# A helical minibinder on a leucine-rich repeat protein

The target is a leucine-rich repeat domain-containing protein from Bacillota, possibly a single domain of it.

Target sequence: MYEHGGLTELIIPANITAIGEKAFVDQHITNVTLPETLTTLGTYIFMGCPYLSRARVECATVPGFCFVSTPLRSLTLSHNVTKVCAHMINYTPIQEITYEGTLAEWAAVTKESNWDGNSSTAPGNMHKVICLDGYMQYDTETHEWTEVRE

The site is built from loops, and an 83-residue minibinder meets it with two helices and the loop between them.

Starting binder: MRDVVDMIREVLENMRDLELSKKMIKLILNHFIPFLRRKGYYDMAEILEKFLKRLEKIKEKEELKKFIKELIEVIEKFVEENE

Predicted structure:
């Protein structure tokens, strides 16, 4: 863990394949990358990290409750991501997710209940998934995601 | 409001760690109670504040499971009556 001008990046070594439940709960990190070598992930990994504003996921799955109650504003999902799990970003201020694949590839990503963190009781700000060939846009009135090709 | 019930149920279904599960329930209620007050549901907000006080005293996983089941029943009934 290194501090760089007020930033504390969590560096996960490339030889690590597993991160347990609650491994970094409430930690004072500002950004993290989940490397593609991770195959076993617990839930709640970064729950409540009070300064975690930026995350990149290169492994196949974003686990459930992963970023709950963090100030997450930037989430980038590599092309390797095939599943986004339940409640992964609830109680965050995030407005957009960047997916490094096409809209067709995003459509194939498995999405569990409330993956997008939007709820009627704690409305999130998440309204866009940016893809290589357009974006998905969320309609708060209909609760539907629609495709916009660019 | 069903998303709150669903989230609490998910904590129950995946419970392995007592303190982590308690922390998550506390977090959910701390977001839901202000929502209830903003919407004028003061009686339910007060009921849930009492649940928060009870939660702090729970020391065993099985006791927490029973508590969460009771909490789900209370909130689910409220949601059904107000949606």
């Amino acid at each position: 863990m290194y501090e760089h001008g007020g930033l504390t990046e969590l560096i996960i070594p490339a030889n690590i394949t597993a991160i347990g439940e609650k491994a970094f709960v409430d930690q004072h990190i500002t950004n993290v990358t989940l490397p593609e070598t991770l195959t076993t992930l617990g839930t709640y990994i970064f729950m409540g990290c009070p300064y975690l504003s930026r995350a990149r996921v290169e492994c196949a799955t974003v686990p459930g409750f992963c970023f709950v109650s963090t100030p997450l504003r930037s989430l980038t999902l590599s092309h390797n991501v095939t599943k986004v799990c339940a409640h992964m970003i609830n109680y965050t201020p995030i407005q957009e997710i960047t997916y490094e694949g096409t809209l067709a590839e995003w459509a194939a990503v498995t999405k569990e209940s409330n993956w997008d963190g939007n709820s009627s009781t704690a409305p999130g700000n998440m309204h866009k998934v940016i893809c290589l060939d357009g974006y998905m846009q969320y309609d708060t009135e209909t609760h539907e995601w629609t495709e916009v090709r660019e | 409001m069903r998303d709150v019930v669903d989230m609490i149920r998910e904590v129950l279904e995946n419970m392995r760690d007592l303190e982590l599960s308690k922390k998550m329930i506390k977090l959910i209620l701390n977001h839901f109670i202000p929502f209830l007050r903003r919407k004028g549901y003061y009686d339910m907000a007060e009921i849930l504040e009492k649940f928060l006080k009870r939660l702090e005293k729970i020391k065993e996983k099985e006791e927490l499971k029973k508590f969460i089941k009771e909490l789900i029943e209370v909130i689910e009934k409220f949601v059904e009556e107000n949606e």

On the target, Tyr44, Met47, Phe65, His87 and Tyr91 form a largely nonpolar surface, with Glu21, Lys22 and Asp26 at one end and Ser119, Ser120 and Thr121 at the other. All structures and effects here come from a prediction model, and real binding may differ. Each round edits the current lead, initially the starting binder, and is compared with it.

## The two helices around target Tyr44 and Phe65

Round 1 makes Glu10Phe in the first helix, where the glutamate rests against target Phe65 and His87. Predicted affinity is higher, and this becomes the current lead. The ring keeps both partners and adds target Thr43 and Ala86, probably suiting this uncharged patch better than a carboxylate does.

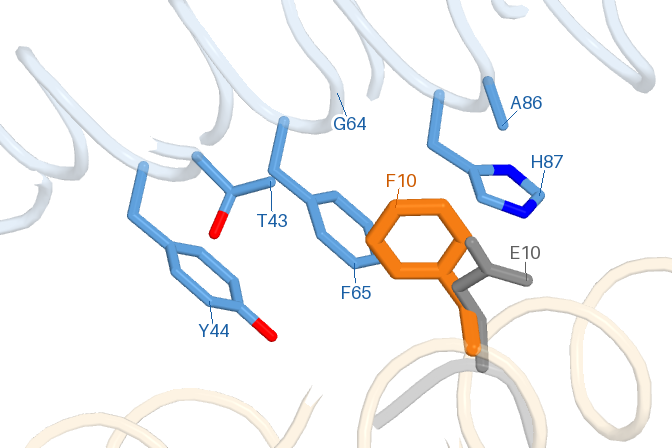
Glu10Phe near target Thr43, Phe65 and His87, with the old side chain gray, the new one orange and target residues blue. These views use one predicted model apiece and draw its polar contacts as dashes; the text goes by what most predictions agree on, which may be fewer bonds.

Round 2 tests Met24Phe in the second helix, replacing a side chain that touches target Tyr44, Met47, Phe65 and Val68. The edit is predicted to be deleterious and is dropped. Phenylalanine meets the same residues, so its rigid bulk may simply be harder to accommodate.

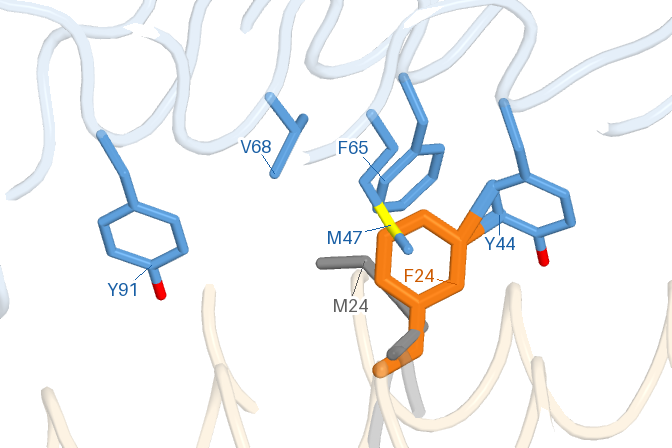
Met24Phe among target Tyr44, Met47, Phe65 and Val68.

In round 3, Leu20Asn replaces a second-helix leucine lying against target Glu21, Val25, Tyr44 and Met47. Predicted affinity is lower. Asparagine touches only target Lys22 and Tyr44, and although binder Leu27 reaches target Met47, the salt bridge from binder Lys23 to target Asp26 is lost. A polar amide seems ill suited to this greasy spot.

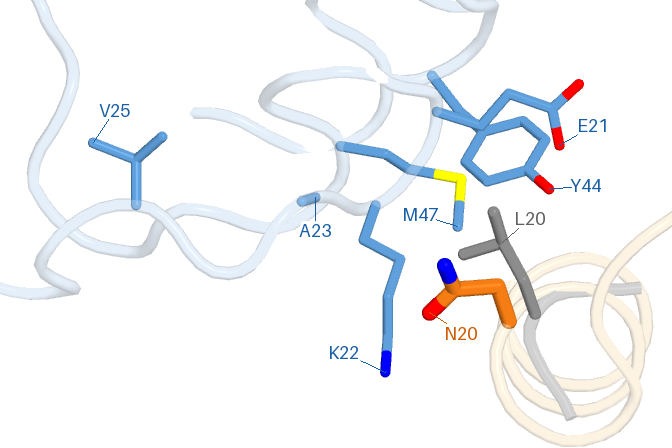
Leu20Asn near target Lys22, Val25, Tyr44 and Met47.

Round 4 exchanges the same leucine through Leu20Ser. This is predicted to be deleterious, so leucine stays. Serine only grazes target Tyr44 and Met47, the Lys23 salt bridge disappears again, and binder Met7 and Phe10 lose target Asn90 and His87, respectively. Polarity is again a plausible cause.

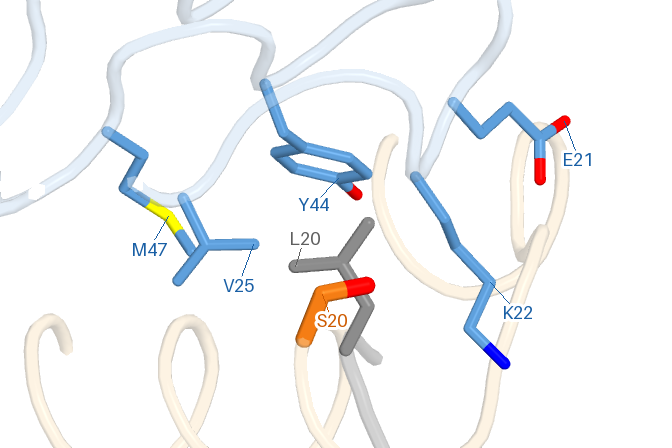
Leu20Ser beside target Val25, Tyr44 and Met47.

Round 5 makes Met24Ala, shortening the side chain that spans target Tyr44, Met47, Phe65 and Val68. Predicted affinity is much higher, and the variant becomes the current lead. Alanine touches only Met47, but binder Phe10 now reaches target Tyr44, Leu27 trades target Tyr91 for Met47, and binder Ile28 meets target Phe65. Removing bulk probably lets the surrounding residues settle against the target.

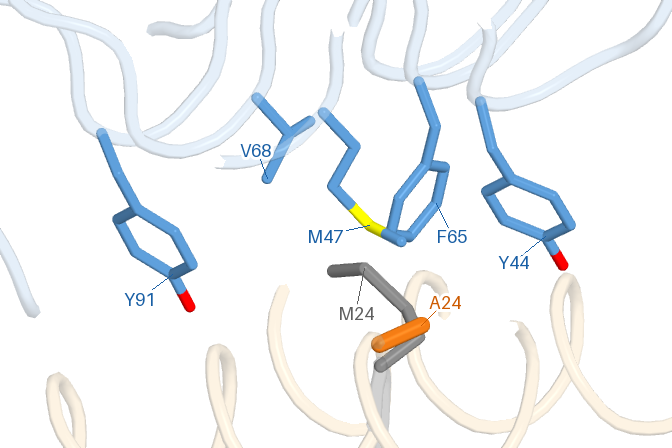
Met24Ala facing target Tyr44, Met47 and Phe65.

## The first helix and connecting loop

Round 6 combines Met7Phe and Asp17Ile. The methionine nestles among target Phe65, His87, Asn90 and Tyr91, while the loop aspartate forms a salt bridge with target Lys22. The pair is predicted to be strongly deleterious and is discarded. The model cannot place the binder with confidence. Crowding at position 7 or the lost charge pair could be responsible, but the two cannot be separated.

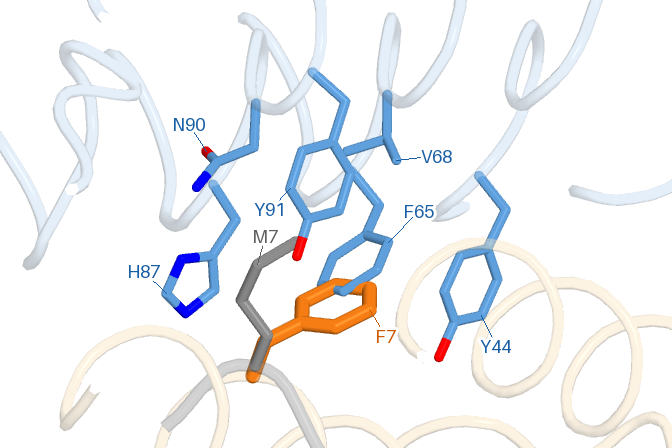
Met7Phe near target Phe65, His87, Asn90 and Tyr91, with the variant laid onto the earlier design's pose.

Round 7 brings Asn14His to the loop, where asparagine just brushes target Tyr44. Predicted affinity is essentially unchanged, and the current lead stands. Histidine makes equally scant contact, suggesting that neither side chain contributes much.

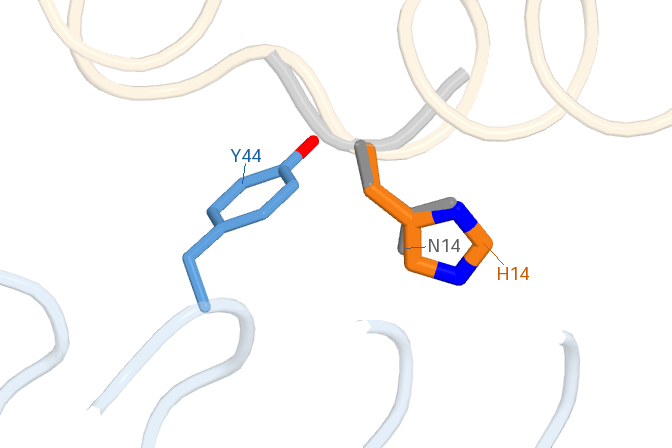
Asn14His beside target Tyr44.

In round 8, Met7Tyr replaces the methionine held by target Phe65, His87, Asn90 and Tyr91. Predicted affinity is far lower, so methionine remains. Tyrosine hydrogen-bonds to Asn90 and reaches target Asn114, but leaves Phe65. A stiff ring apparently cannot follow this hollow as a flexible chain does, and the hydrogen bond does not compensate.

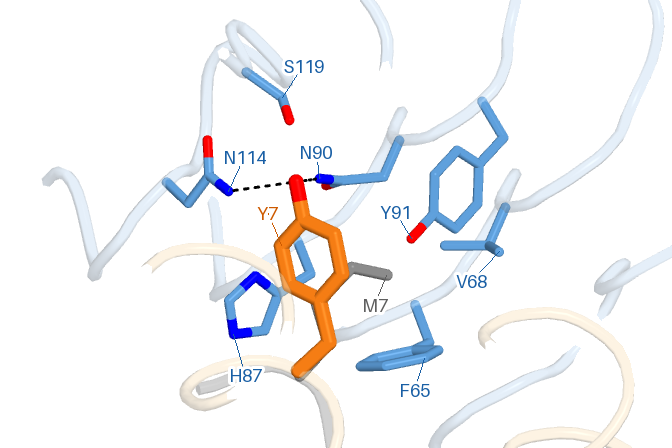
Met7Tyr among target Phe65, His87, Asn90, Tyr91 and Asn114.

Round 9 applies Arg16Ile to a loop residue that forms a salt bridge with target Glu21. The edit is predicted to be neutral and is not kept. Isoleucine leans on Glu21, and binder Asn14 gains a backbone hydrogen bond to target Tyr44. The salt bridge may be worth little, as is common near solvent, or the new contacts may offset its loss.

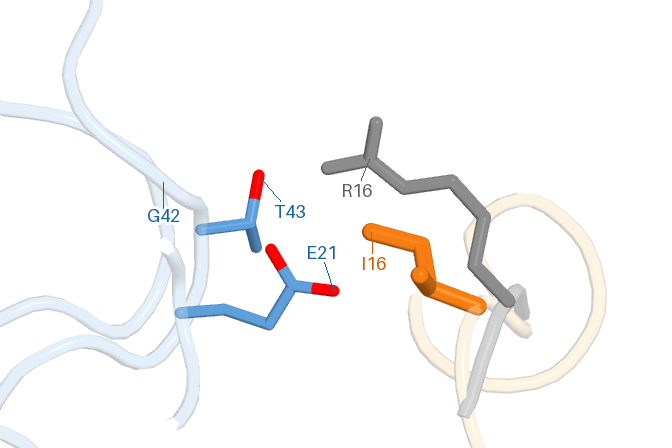
Arg16Ile next to target Glu21.

## Target Thr121 and the His87 patch

Round 10 tests Phe32Leu, where the second helix rests its ring on target Thr121. Predicted affinity stays about the same, and phenylalanine is retained. Leucine hardly reaches Thr121, and binder Met1 loses its packing there too, so these peripheral contacts appear to matter little.

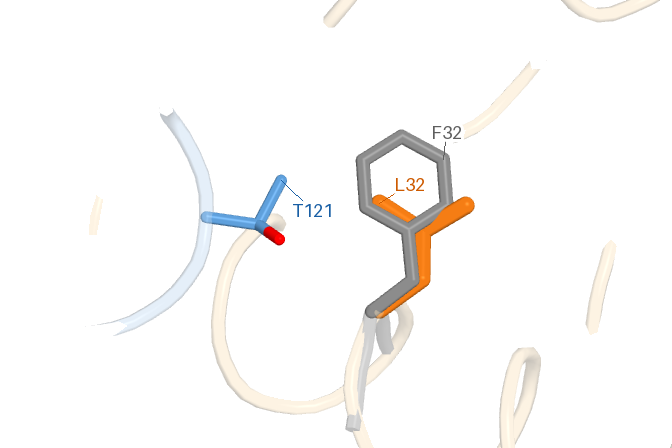
Phe32Leu beside target Thr121.

In round 11, Phe10Arg removes the ring that now covers target Thr43, Tyr44, Gly64, Phe65, Ala86 and His87. Predicted affinity is lower, and the edit is set aside. Arginine forms a salt bridge with target Glu112 but gives up Thr43, Tyr44 and Gly64. Binder Ile28 also loses target Phe65, and binder His31 its hydrogen bond to target Ser69. Broad nonpolar coverage seems more valuable here than a charge pair.

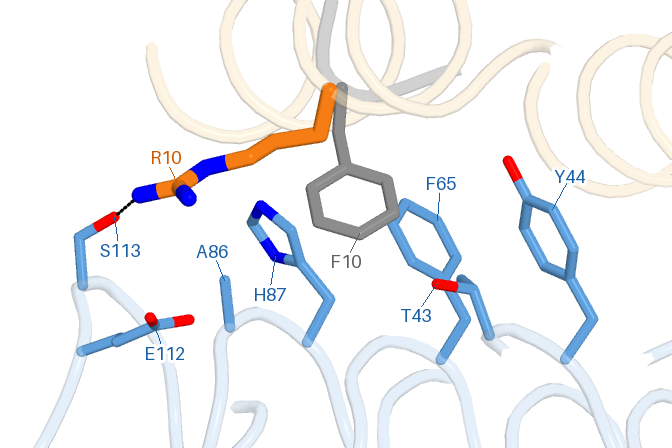
Phe10Arg near target Tyr44, Phe65, His87 and Glu112.

## The second helix along target Met47

Round 12 makes Ala24Gly, deleting the methyl group that touches target Met47. The effect is predicted to be neutral, and alanine stays. Glycine scarcely contacts Met47, while binder Asp17 gains a backbone hydrogen bond to target Glu21. Smallness, more than any particular contact, seems to be what position 24 needs.

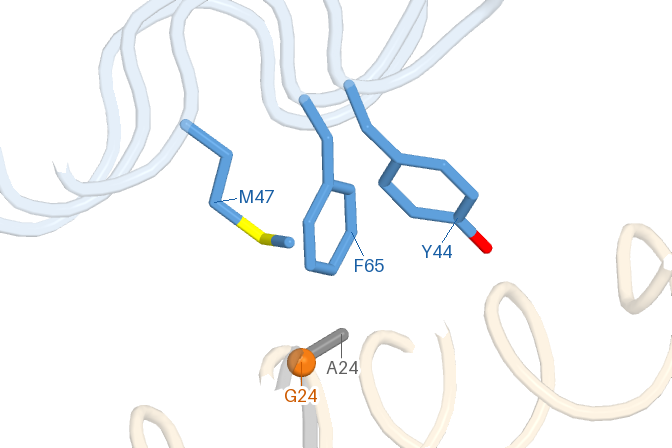
Ala24Gly facing target Met47.

Round 13 tries Leu20Ala on a leucine that now touches target Glu21, Lys22, Val25 and Tyr44. Predicted affinity holds roughly level, leaving the current lead in place. Alanine keeps all but Val25, though binder Phe10 slips off Tyr44. Asparagine and serine may therefore have suffered from polarity more than size, although they were tested while the binder still had Met24.

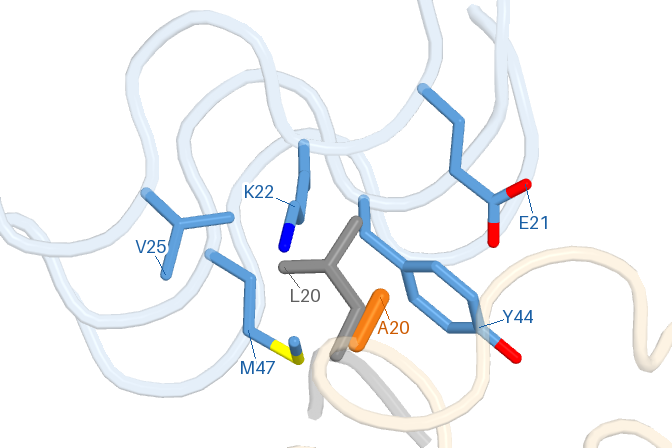
Leu20Ala near target Glu21, Lys22, Val25 and Tyr44.

Round 14 pairs Leu20Ile, at the same leucine, with Lys23Arg. The lysine forms a salt bridge with target Asp26, lies along target Met47 and hydrogen-bonds to its backbone. Together the edits are predicted to be neutral, and neither is kept. Isoleucine loses only target Glu21, and arginine retains the salt bridge and packing without the backbone bond. Both preserve the original chemistry, which likely explains the tolerance.

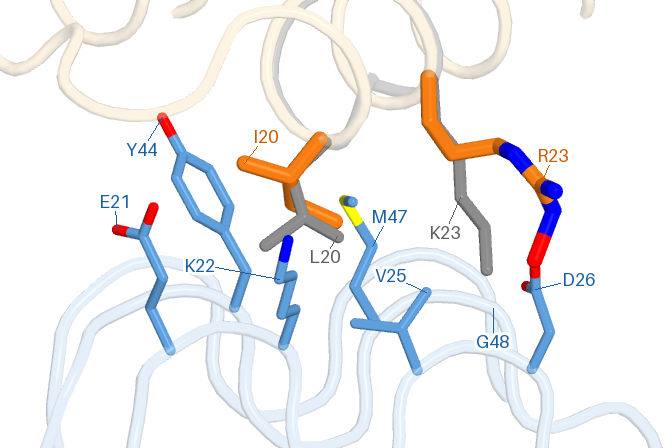
Leu20Ile and Lys23Arg near target Val25, Asp26, Tyr44 and Met47.

Round 15 combines Leu20Ala and Ala24Asn, altering the leucine by target Val25 and Tyr44 and the alanine on target Met47. Predicted affinity is much lower, and both edits are dropped. No reliable binding arrangement emerges. Since Leu20Ala alone was neutral, the likelier cause is a larger, polar group at the snug position 24, though the combination may matter.

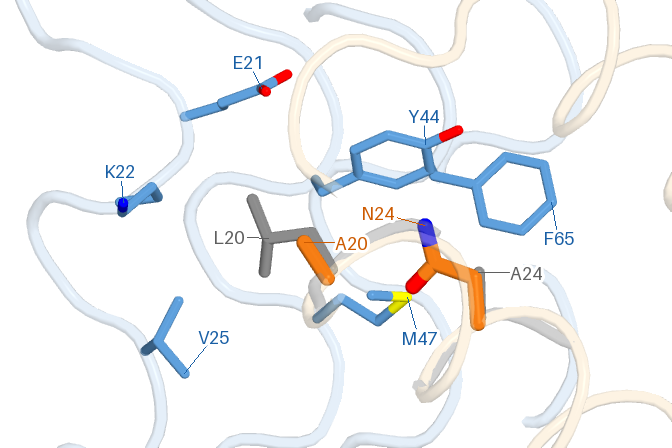
Leu20Ala and Ala24Asn near target Tyr44, Met47 and Phe65, with the variant laid onto the earlier design's pose.

## Around target Tyr91 and Glu21

In round 16, Met7Lys replaces the methionine enclosed by target Phe65, His87, Asn90 and Tyr91. The edit is predicted to be strongly deleterious and is not adopted. The binder's placement becomes uncertain. Lysine resembles methionine in length and flexibility, so burying a charge among these rings is the probable cost.

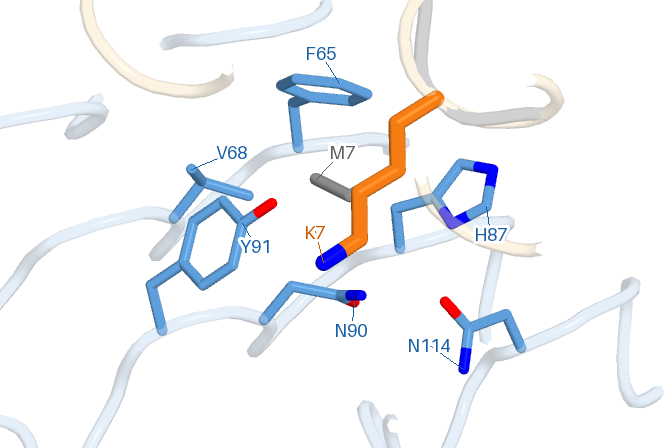
Met7Lys among target Phe65, His87, Asn90 and Tyr91, with the variant laid onto the earlier design's pose.

Round 17 makes Arg16Gly and Leu27Ile. The arginine pairs with target Glu21, and the leucine touches target Met47 and Ser69. Predicted affinity is higher, and both edits enter the current lead. Isoleucine adds target Tyr91, while glycine barely reaches the target. Binder Asn14 and Asp17 gain backbone hydrogen bonds to target Tyr44 and Glu21, respectively. Binder Leu20 trades target Lys22 for Met47, and binder His31 loses its bond to target Ser69. A more pliable loop, better helix packing or both may contribute, but neither edit was tested alone.

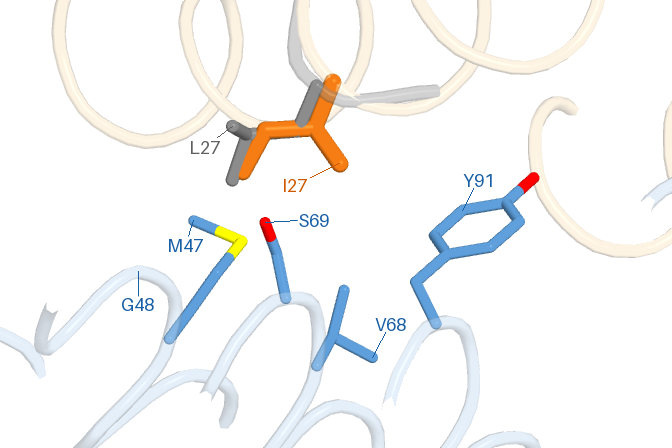
Leu27Ile near target Met47, Ser69 and Tyr91.

## The interface as a whole

The best design carries Glu10Phe, Arg16Gly, Met24Ala and Leu27Ile. Its interface is confidently modelled, and its predicted affinity is far higher than that of the starting binder.

Final binder: MRDVVDMIRFVLENMGDLELSKKAIKIILNHFIPFLRRKGYYDMAEILEKFLKRLEKIKEKEELKKFIKELIEVIEKFVEENE

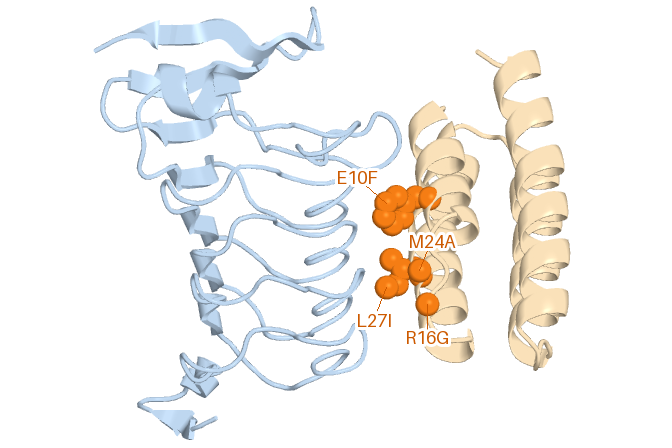
The final complex, with the target pale blue, the binder pale orange and side chains that differ from the start as orange spheres.

The predictions favor close, nonpolar packing over target Tyr44, Met47, Phe65, His87 and Tyr91, carried chiefly by binder positions 7, 10, 20, 24 and 27. Position 7 suits flexible, uncharged methionine, and position 10 a phenylalanine ring. Position 24 should be small, either alanine or glycine. Position 20 accepts nonpolar side chains of different sizes, and isoleucine at 27 is favored in company with glycine at 16.

At the rim, the favored designs keep a positive residue at binder position 23 opposite target Asp26, and binder Asp17 opposite target Lys22, though neither pairing was tested in isolation. Positions 14, 16 and 32 appear more forgiving. The predictions argue against charge at 7 or 10, an aromatic ring at 7, small polar residues at 20 and bulk at 24.